Side-chain swaps in a nanobody against ribosomal protein uL29

The starting design was a 125-residue nanobody (VHH), modelled against the helices and C-terminal tail of bacterial large ribosomal subunit protein uL29. All structures and binding outcomes here were computed, not measured.

Target sequence: MSINDLRELSIMELENKILDLKKELMDSRFALATSQIEDTSVFKKIKKEIAQANTILNQKINDMNAEDNNE

Starting design: EVQLVESGGGLVEAGGSLRLSCVASGLTRSPKIMAWFRQVPGQEREFVSHIIWRSGSTYYADSVKGRFTISRDNAKNAMYLQMNELKPDDTAVYYCAAIQRLSPGSLVNGGYSFWGQGTQVTVSS

Backbone model:
Amino acid sequence: MSINDLRELSIMELENKILDLKKELMDSRFALATSQIEDTSVFKKIKKEIAQANTILNQKINDMNAEDNNE
Amino acid sequence: EVQLVESGGGLVEAGGSLRLSCVASGLTRSPKIMAWFRQVPGQEREFVSHIIWRSGSTYYADSVKGRFTISRDNAKNAMYLQMNELKPDDTAVYYCAAIQRLSPGSLVNGGYSFWGQGTQVTVSS
């Protein structure tokens, strides 16, 4: 999923996406630990997507926290 | 002192409808998001739906999408959950929650600032 695609997600969708990516990373680590040989480049790709999603999430959270709901 | 008070719970037959209300008092500022969660004893609290207060944008858990409708009345500081096509699996204590400042993960983890005492919804087969 590209960073532009991530920017189109809502805060809730981003939080869910990050949970899904973290589960995917955990499942991949388990597959490696159980003697299944696996290309380690997948860990880097998943970690990068988690980092991008967190960056976008933080931006959206900061924007919402800055909104003035009382006027 | 902020208080959230839920009402409208009760016993209903499967396929029936209920409307929950949540009224907030003591807020000096409107919340950023208000939400409904539900909990069956012995299980973790489950997200049901939220509404972003300023925009009115809504979000629903997959298990209730198409059957439940969240809404708000800004003038009354009230939030509502219309629950249609109720199933026995919807049986739970339903909680109103409000958040005034978001942190990462707060929406999925139930990191809300204020919580009501809950209202029981029981759906009989």

Numbering runs sequentially along each chain and follows no antibody scheme. In the binder's CDR3, the backbone from Gly105 to Val108 hydrogen-bonded to target Glu15, while Leu107 and Val108 together covered target Ile11, Met12, Glu15 and Leu19. Binder Arg101, Leu102 and Pro104 met the helical stretch carrying target Ile61, Met64 and Asn65. CDR1 lay along target Met64 and the tail beyond it, and binder Phe47, His50 and Tyr59 gathered around target Met12. This nanobody served as the first working design.

1. Swapped into the working design, Arg54→Lys + Leu107→Tyr was predicted to impair binding severely. Arg54 had only grazed target Glu67 and Asn69, whereas Leu107 had rested on target Ile11, Met12 and Glu15. The variant gave no reliable pose. A tyrosine ring may have been too bulky for that spot, though the two swaps could not be judged separately.

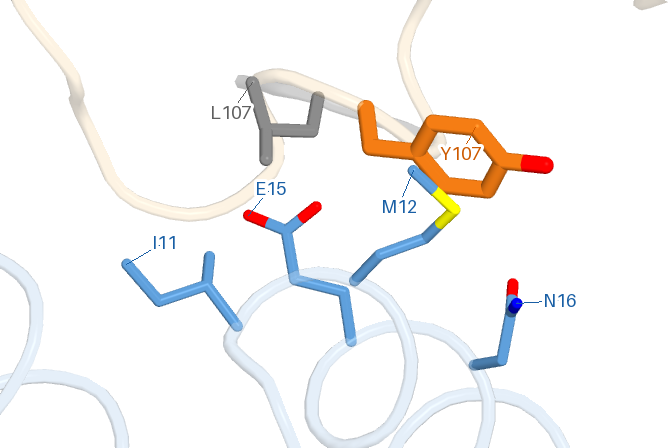
Leu107→Tyr beside target Ile11, Met12, Glu15 and Asn16, with the old side chain gray, the new one orange and target residues blue. Only one of the repeated predictions is pictured each time, with dashes for its possible hydrogen bonds; the text counts only contacts that most of the models share.

2. In this binder, Arg101→Lys reduced predicted binding. Arginine had lain against target Asn65, and with lysine the complex could not be modelled with confidence. Both residues are positive, so the difference may have come from losing arginine's reach and flat guanidinium group, at least in these surroundings.

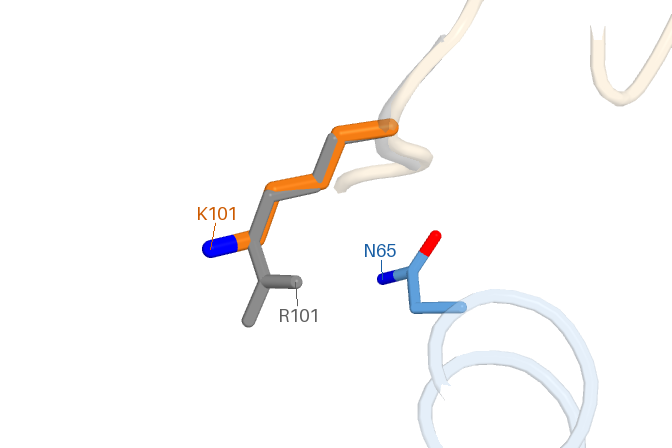
Arg101→Lys beside target Asn65.

3. Leu107→Thr was evaluated for its effect on binding, and the computed call was strongly unfavorable. No dependable pose replaced the one in which leucine covered target Ile11, Met12 and Glu15. Threonine is shorter, polar and branched close to the backbone, so it probably could not cover the nonpolar side chains there as leucine had.

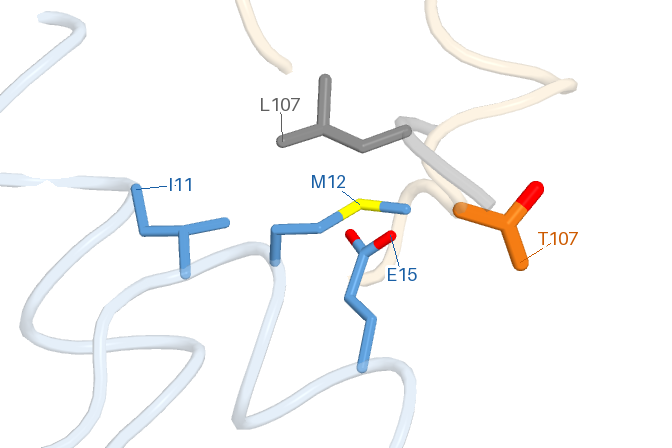
Leu107→Thr, laid onto the earlier pose, with target Ile11, Met12 and Glu15.

4. Introduced together, Gly105→Glu + Leu107→Arg sharply impaired modelled binding. Both original residues had hydrogen-bonded through their backbones to target Glu15, and the variant's placement was uncertain. A new carboxylate could have repelled that glutamate, and arginine put a charge where leucine had met nonpolar surface. Either might account for the loss.

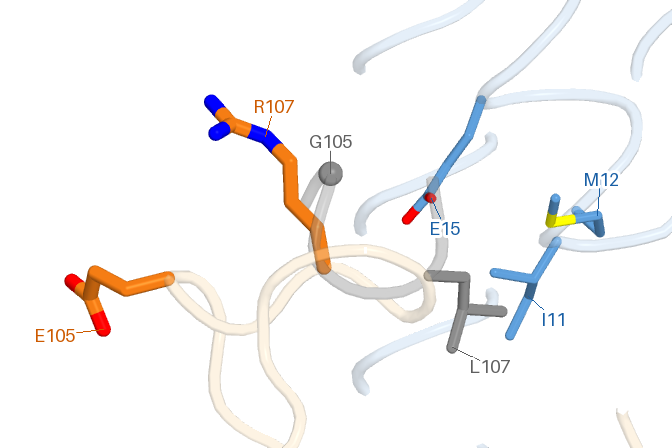
Gly105→Glu + Leu107→Arg, superimposed on the earlier pose, with target Ile11, Met12 and Glu15.

5. In this binder, Ser30→Arg + Arg101→Lys + Leu107→Arg greatly reduced predicted binding. Ser30 had merely brushed target Asn69 and Asn70, while the other two positions had made firmer contacts. No trustworthy complex emerged. The result fitted the earlier losses at positions 101 and 107 but said little about Ser30.

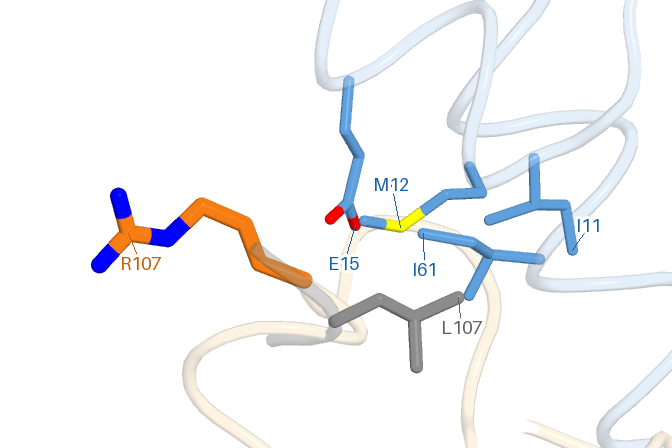
Leu107→Arg, laid onto the earlier pose, with target Ile11, Met12, Glu15 and Ile61.

6. Ile52→His was evaluated, and the predicted effect on binding was neutral. Histidine kept this CDR2 position against target Met64 and added a hydrogen bond to target Glu67. An exposed hydrogen bond often gains little because it replaces bonds to water, which may have applied here. The swap was not kept.

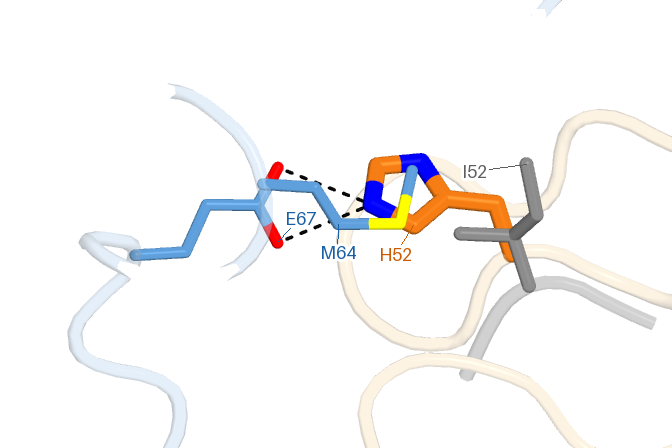
Ile52→His beside target Met64 and Glu67.

7. Swapped into the working design, Leu102→Tyr was predicted to weaken binding greatly. Leucine had bridged target Ile11, Ile61 and Met64, with its backbone hydrogen-bonded to target Asn65. The tyrosine variant could not be placed reliably. A rigid ring with a polar tip was plausibly a poor match for that hydrophobic site.

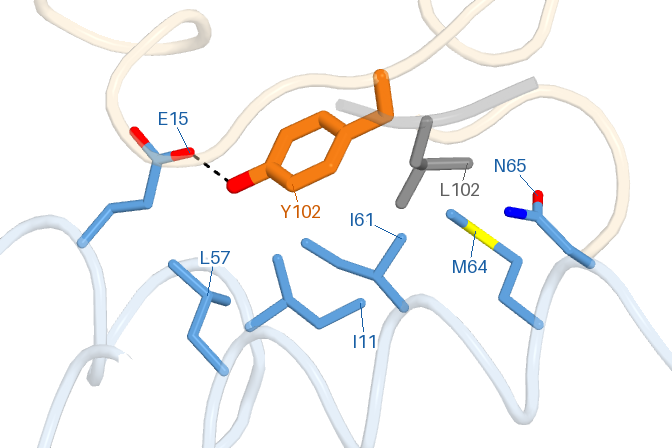
Leu102→Tyr among target residues including Ile11, Ile61, Met64 and Asn65.

8. In this binder, Thr28→Asp + Leu107→Asp cut computed binding sharply. Thr28 had made no lasting contact, and the variant had no convincing pose. The likelier cause was aspartate at 107, which would remove hydrophobic cover from target Ile11 and Met12 and bring a negative charge close to target Glu15.

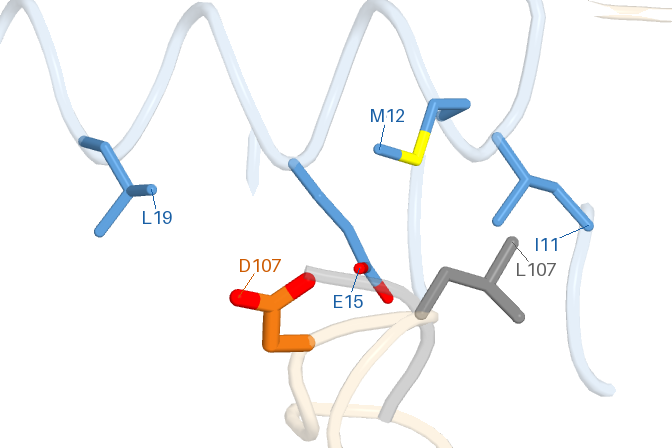
Leu107→Asp, overlaid on the earlier pose, with target Ile11, Met12, Glu15 and Leu19.

9. For Lys32→Leu, the computed call on binding was unfavorable. This CDR1 lysine had leaned on target Met64 and Asn65 and hydrogen-bonded to the backbone of target Met64 and Glu67, where the helix ends. The new pose was uncertain. Lysine suits the exposed carbonyls at a helix's C-terminal end, and leucine's inability to bond to them may explain the loss.

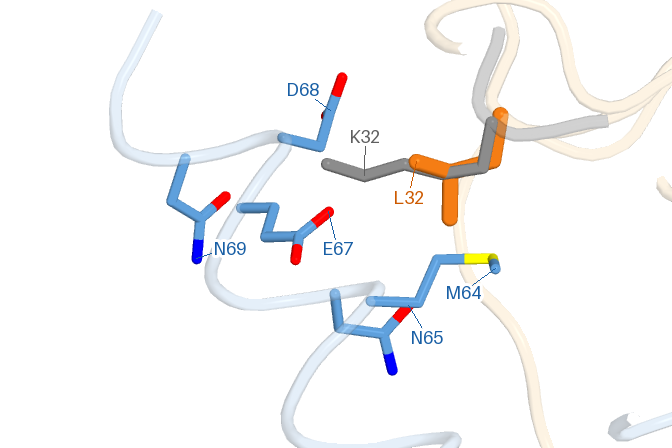
Lys32→Leu near target Met64, Asn65, Glu67, Asp68 and Asn69.

10. Swapped in together, Thr28→Asp + Ile33→Tyr + Arg101→Lys boosted predicted binding. Asp28, like threonine, made no lasting contact. Tyr33 took over isoleucine's place against target Met64, while binder Ile52 lost its contact with that residue, and Lys101 only skimmed target Asn65. Aromatic rings pair well with methionine, making Tyr33 a plausible contributor, but its effect was not isolated, and Lys101 alone had been unfavorable. All three swaps entered the working design.

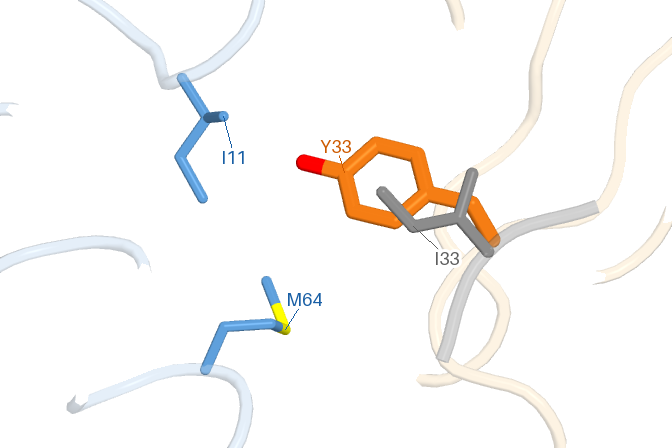
Ile33→Tyr beside target Ile11 and Met64.

11. In the updated binder, Tyr33→Phe + Leu102→Phe greatly reduced modelled binding. Both original residues had touched target Met64, and Leu102 had also reached target Ile11 and Ile61. No secure pose was found. Read alongside design 7, this suggested that a ring fitted poorly at 102 even without a hydroxyl, although the change at 33 could have contributed.

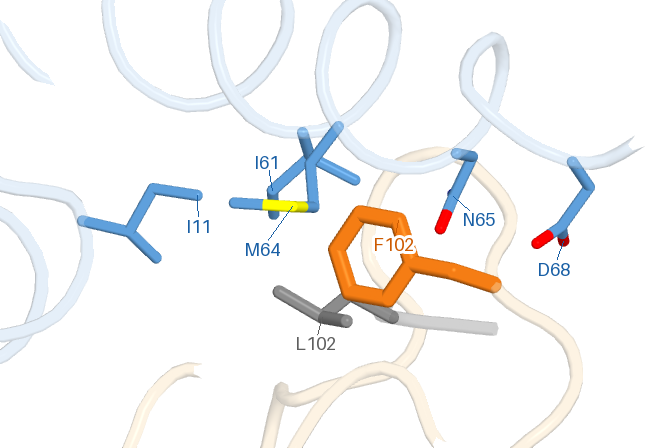
Leu102→Phe, laid onto the earlier pose, with target Ile11, Ile61, Met64, Asn65 and Asp68.

12. Pro104→Arg + Leu107→Arg was evaluated, and the binding prediction was strongly unfavorable. Pro104 had sat against target Ile61 and may also have stiffened CDR3. The variant's contacts could not be read with confidence. Since every earlier design with Arg107 had also fared badly, the proline's own importance remained open.

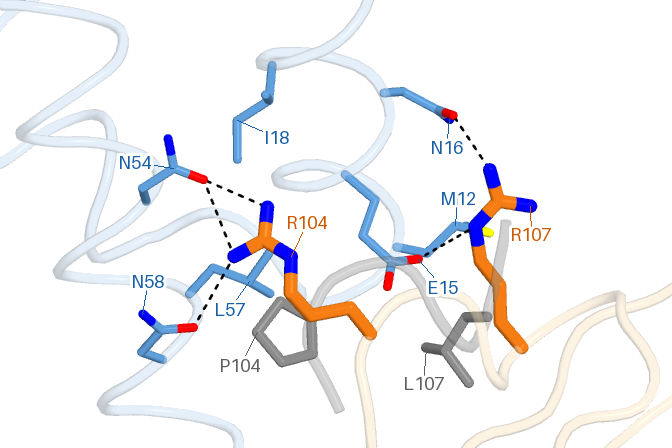
Pro104→Arg + Leu107→Arg with target residues including Met12, Glu15, Asn54, Leu57 and Asn58.

13. Placed in the working design, Leu102→Ile + Leu107→Pro severely impaired predicted binding. Both leucines had contacted target Ile11, and without them no reliable complex was obtained. Hydrophobicity alone was apparently not enough. Isoleucine branches nearer the backbone, and proline lacks the amide hydrogen needed for the bond from position 107 to target Glu15.

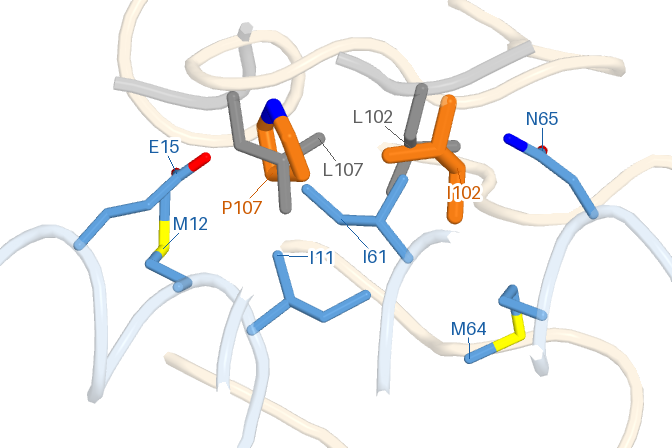
Leu102→Ile + Leu107→Pro with target Ile11, Met12, Glu15, Ile61, Met64 and Asn65.

14. In this binder, Gln100→Leu + Lys101→Arg + Val108→Ile lowered expected binding by a wide margin. Position 100 lost its faint contact with target Asn65, while Arg101 settled back against that residue. Ile108 kept valine's contacts with target Met12, Glu15 and Leu19, including the backbone hydrogen bond, and also reached target Asn16. These contacts did not explain so large a loss.

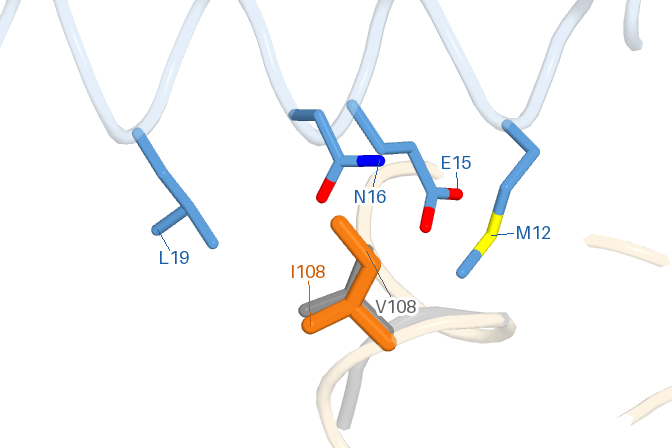
Val108→Ile beside target Met12, Glu15, Asn16 and Leu19.

15. Ser103→Arg + Gly105→Phe was evaluated, and the computed call on binding was favorable. Arg103, like serine, only grazed target Glu15 and Ile61. Phe105 retained the backbone bond to target Glu15 and spread its ring over target Glu15, Ile18, Leu19 and Leu57, a largely nonpolar patch beyond glycine's reach. That cover probably outweighed the losses elsewhere: binder Leu102 no longer pressed on target Met64, and binder Ser106 gave up its backbone bond to target Glu15. Both swaps were carried forward.

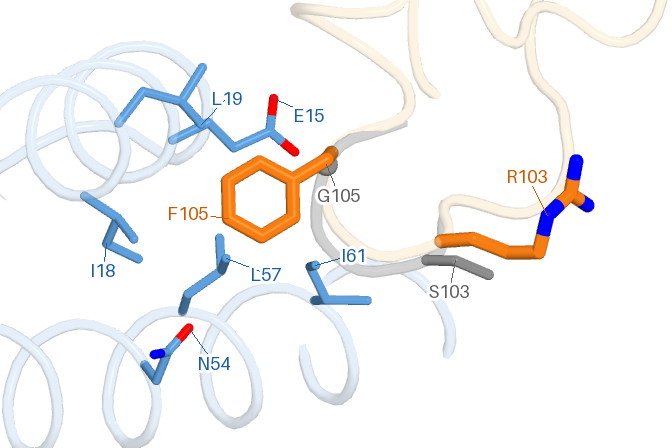
Ser103→Arg + Gly105→Phe with target Glu15, Ile18, Leu19, Asn54, Leu57 and Ile61.

16. Swapped into the working design, Ser106→Asn boosted predicted binding. Neither residue did more than brush target Glu15, although binder Arg54, over in CDR2, now lay against target Glu67. The local contacts did not explain the gain, which may have come from a change in the loop's preferred shape. Asn106 was kept.

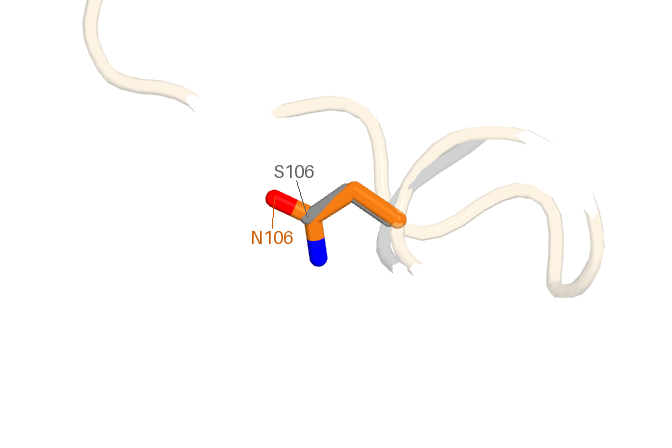
Ser106→Asn, with no target residue near enough to be drawn.

17. In this binder, Arg54→Glu + Phe105→Arg + Asn106→Asp greatly reduced computed binding. The variant had no dependable pose. The swaps placed acids at positions that had been near target Glu67 and Glu15, and put a charge in place of the ring covering target Ile18, Leu19 and Leu57. Repulsion and lost hydrophobic contact were both plausible causes.

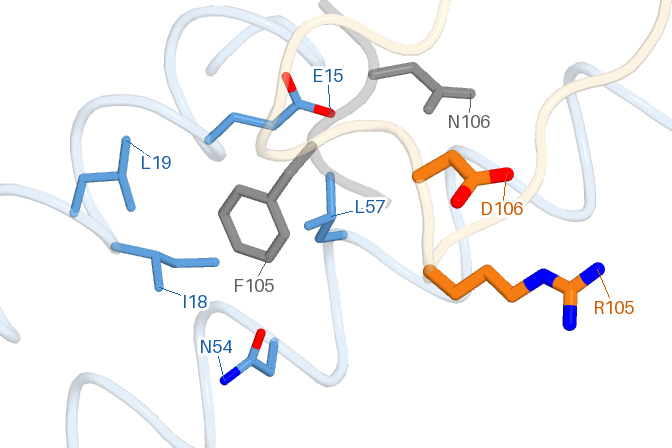
Phe105→Arg + Asn106→Asp, laid onto the earlier pose, with target Glu15, Ile18, Leu19, Asn54 and Leu57.

18. For Arg54→Asp + Pro104→Leu + Leu107→Ala, the predicted effect on binding was strongly unfavorable. The original residues had met target Glu67, Ile61 and the patch around Met12, respectively, and the new arrangement was unresolved. Alanine was probably too small to stand in for Leu107, but the added acid or a looser loop could also have mattered.

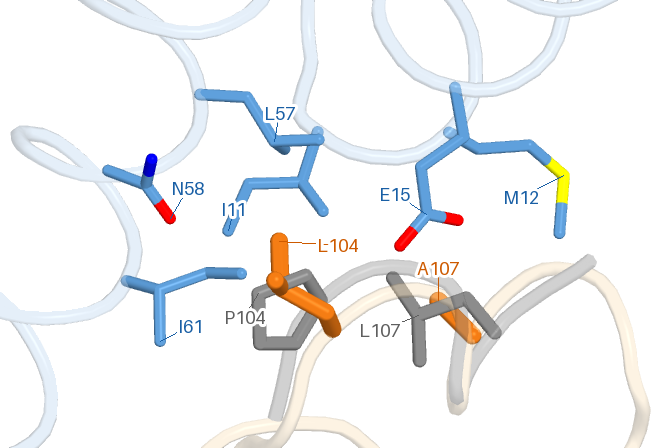
Pro104→Leu + Leu107→Ala with target Ile11, Met12, Glu15, Leu57, Asn58 and Ile61.

19. Swapped into the working design, Phe105→Leu sharply impaired predicted binding. Leucine still lay against target Glu15 and kept the backbone bond to it, but lost the contacts with target Ile18, Leu19 and Leu57. This single swap supported the inference that phenylalanine's broad ring was valuable because it spanned that patch.

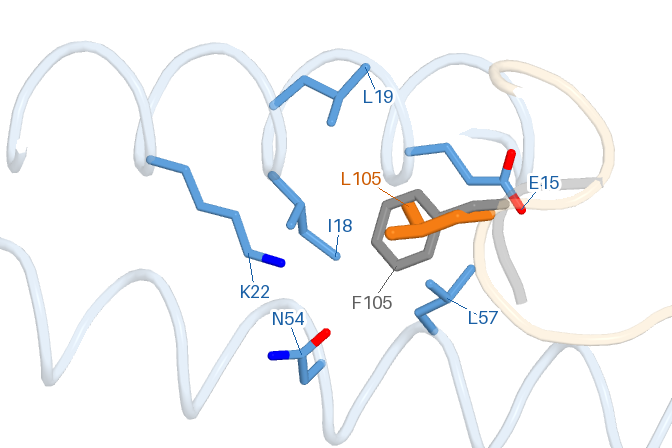
Phe105→Leu with target Glu15, Ile18, Leu19, Lys22, Asn54 and Leu57.

The best overall was design 16, which carried Thr28→Asp + Ile33→Tyr + Arg101→Lys + Ser103→Arg + Gly105→Phe + Ser106→Asn. It was predicted to bind far better than the starting design, and its interface was modelled with confidence.

Final design: EVQLVESGGGLVEAGGSLRLSCVASGLDRSPKYMAWFRQVPGQEREFVSHIIWRSGSTYYADSVKGRFTISRDNAKNAMYLQMNELKPDDTAVYYCAAIQKLRPFNLVNGGYSFWGQGTQVTVSS

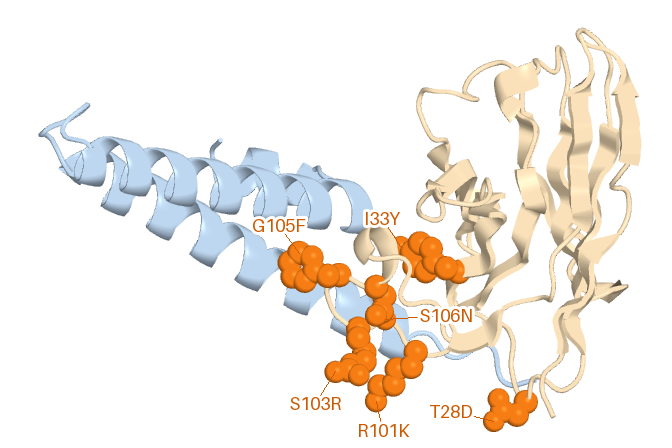
The whole final complex, with the target pale blue, the binder pale orange and the side chains that differ from the start as orange spheres.

Against this target, the predictions favored a CDR3 that offers backbone hydrogen bonds to target Glu15, from positions 105, 107 and 108, and covers the neighboring nonpolar surface with closely fitting side chains. That meant leucine at 102 against target Ile11 and Ile61, phenylalanine at 105 across target Ile18, Leu19 and Leu57, and leucine at 107 on target Ile11 and Met12. Each preference was supported by a single swap. Binder Pro104 and Val108 extended this surface, but were only ever changed in combination.

Around that core, the favored design kept binder Phe47, His50 and Tyr59, none of them varied, on target Met12. At the end of the target's last helix, the predictions preferred a hydrogen-bonding lysine to leucine at binder position 32. Binder Tyr33 and Ile52 both met target Met64 in the final model, with histidine tolerated at 52 in the starting design, and binder Arg54 lay against target Glu67.

The predictions argued against an aromatic ring at 102, trading the ring at 105 for leucine, and replacing Leu107, since every design that did so fared far worse. On weaker evidence, drawn only from combined swaps, they also disfavored acidic side chains near target Glu15 and Glu67.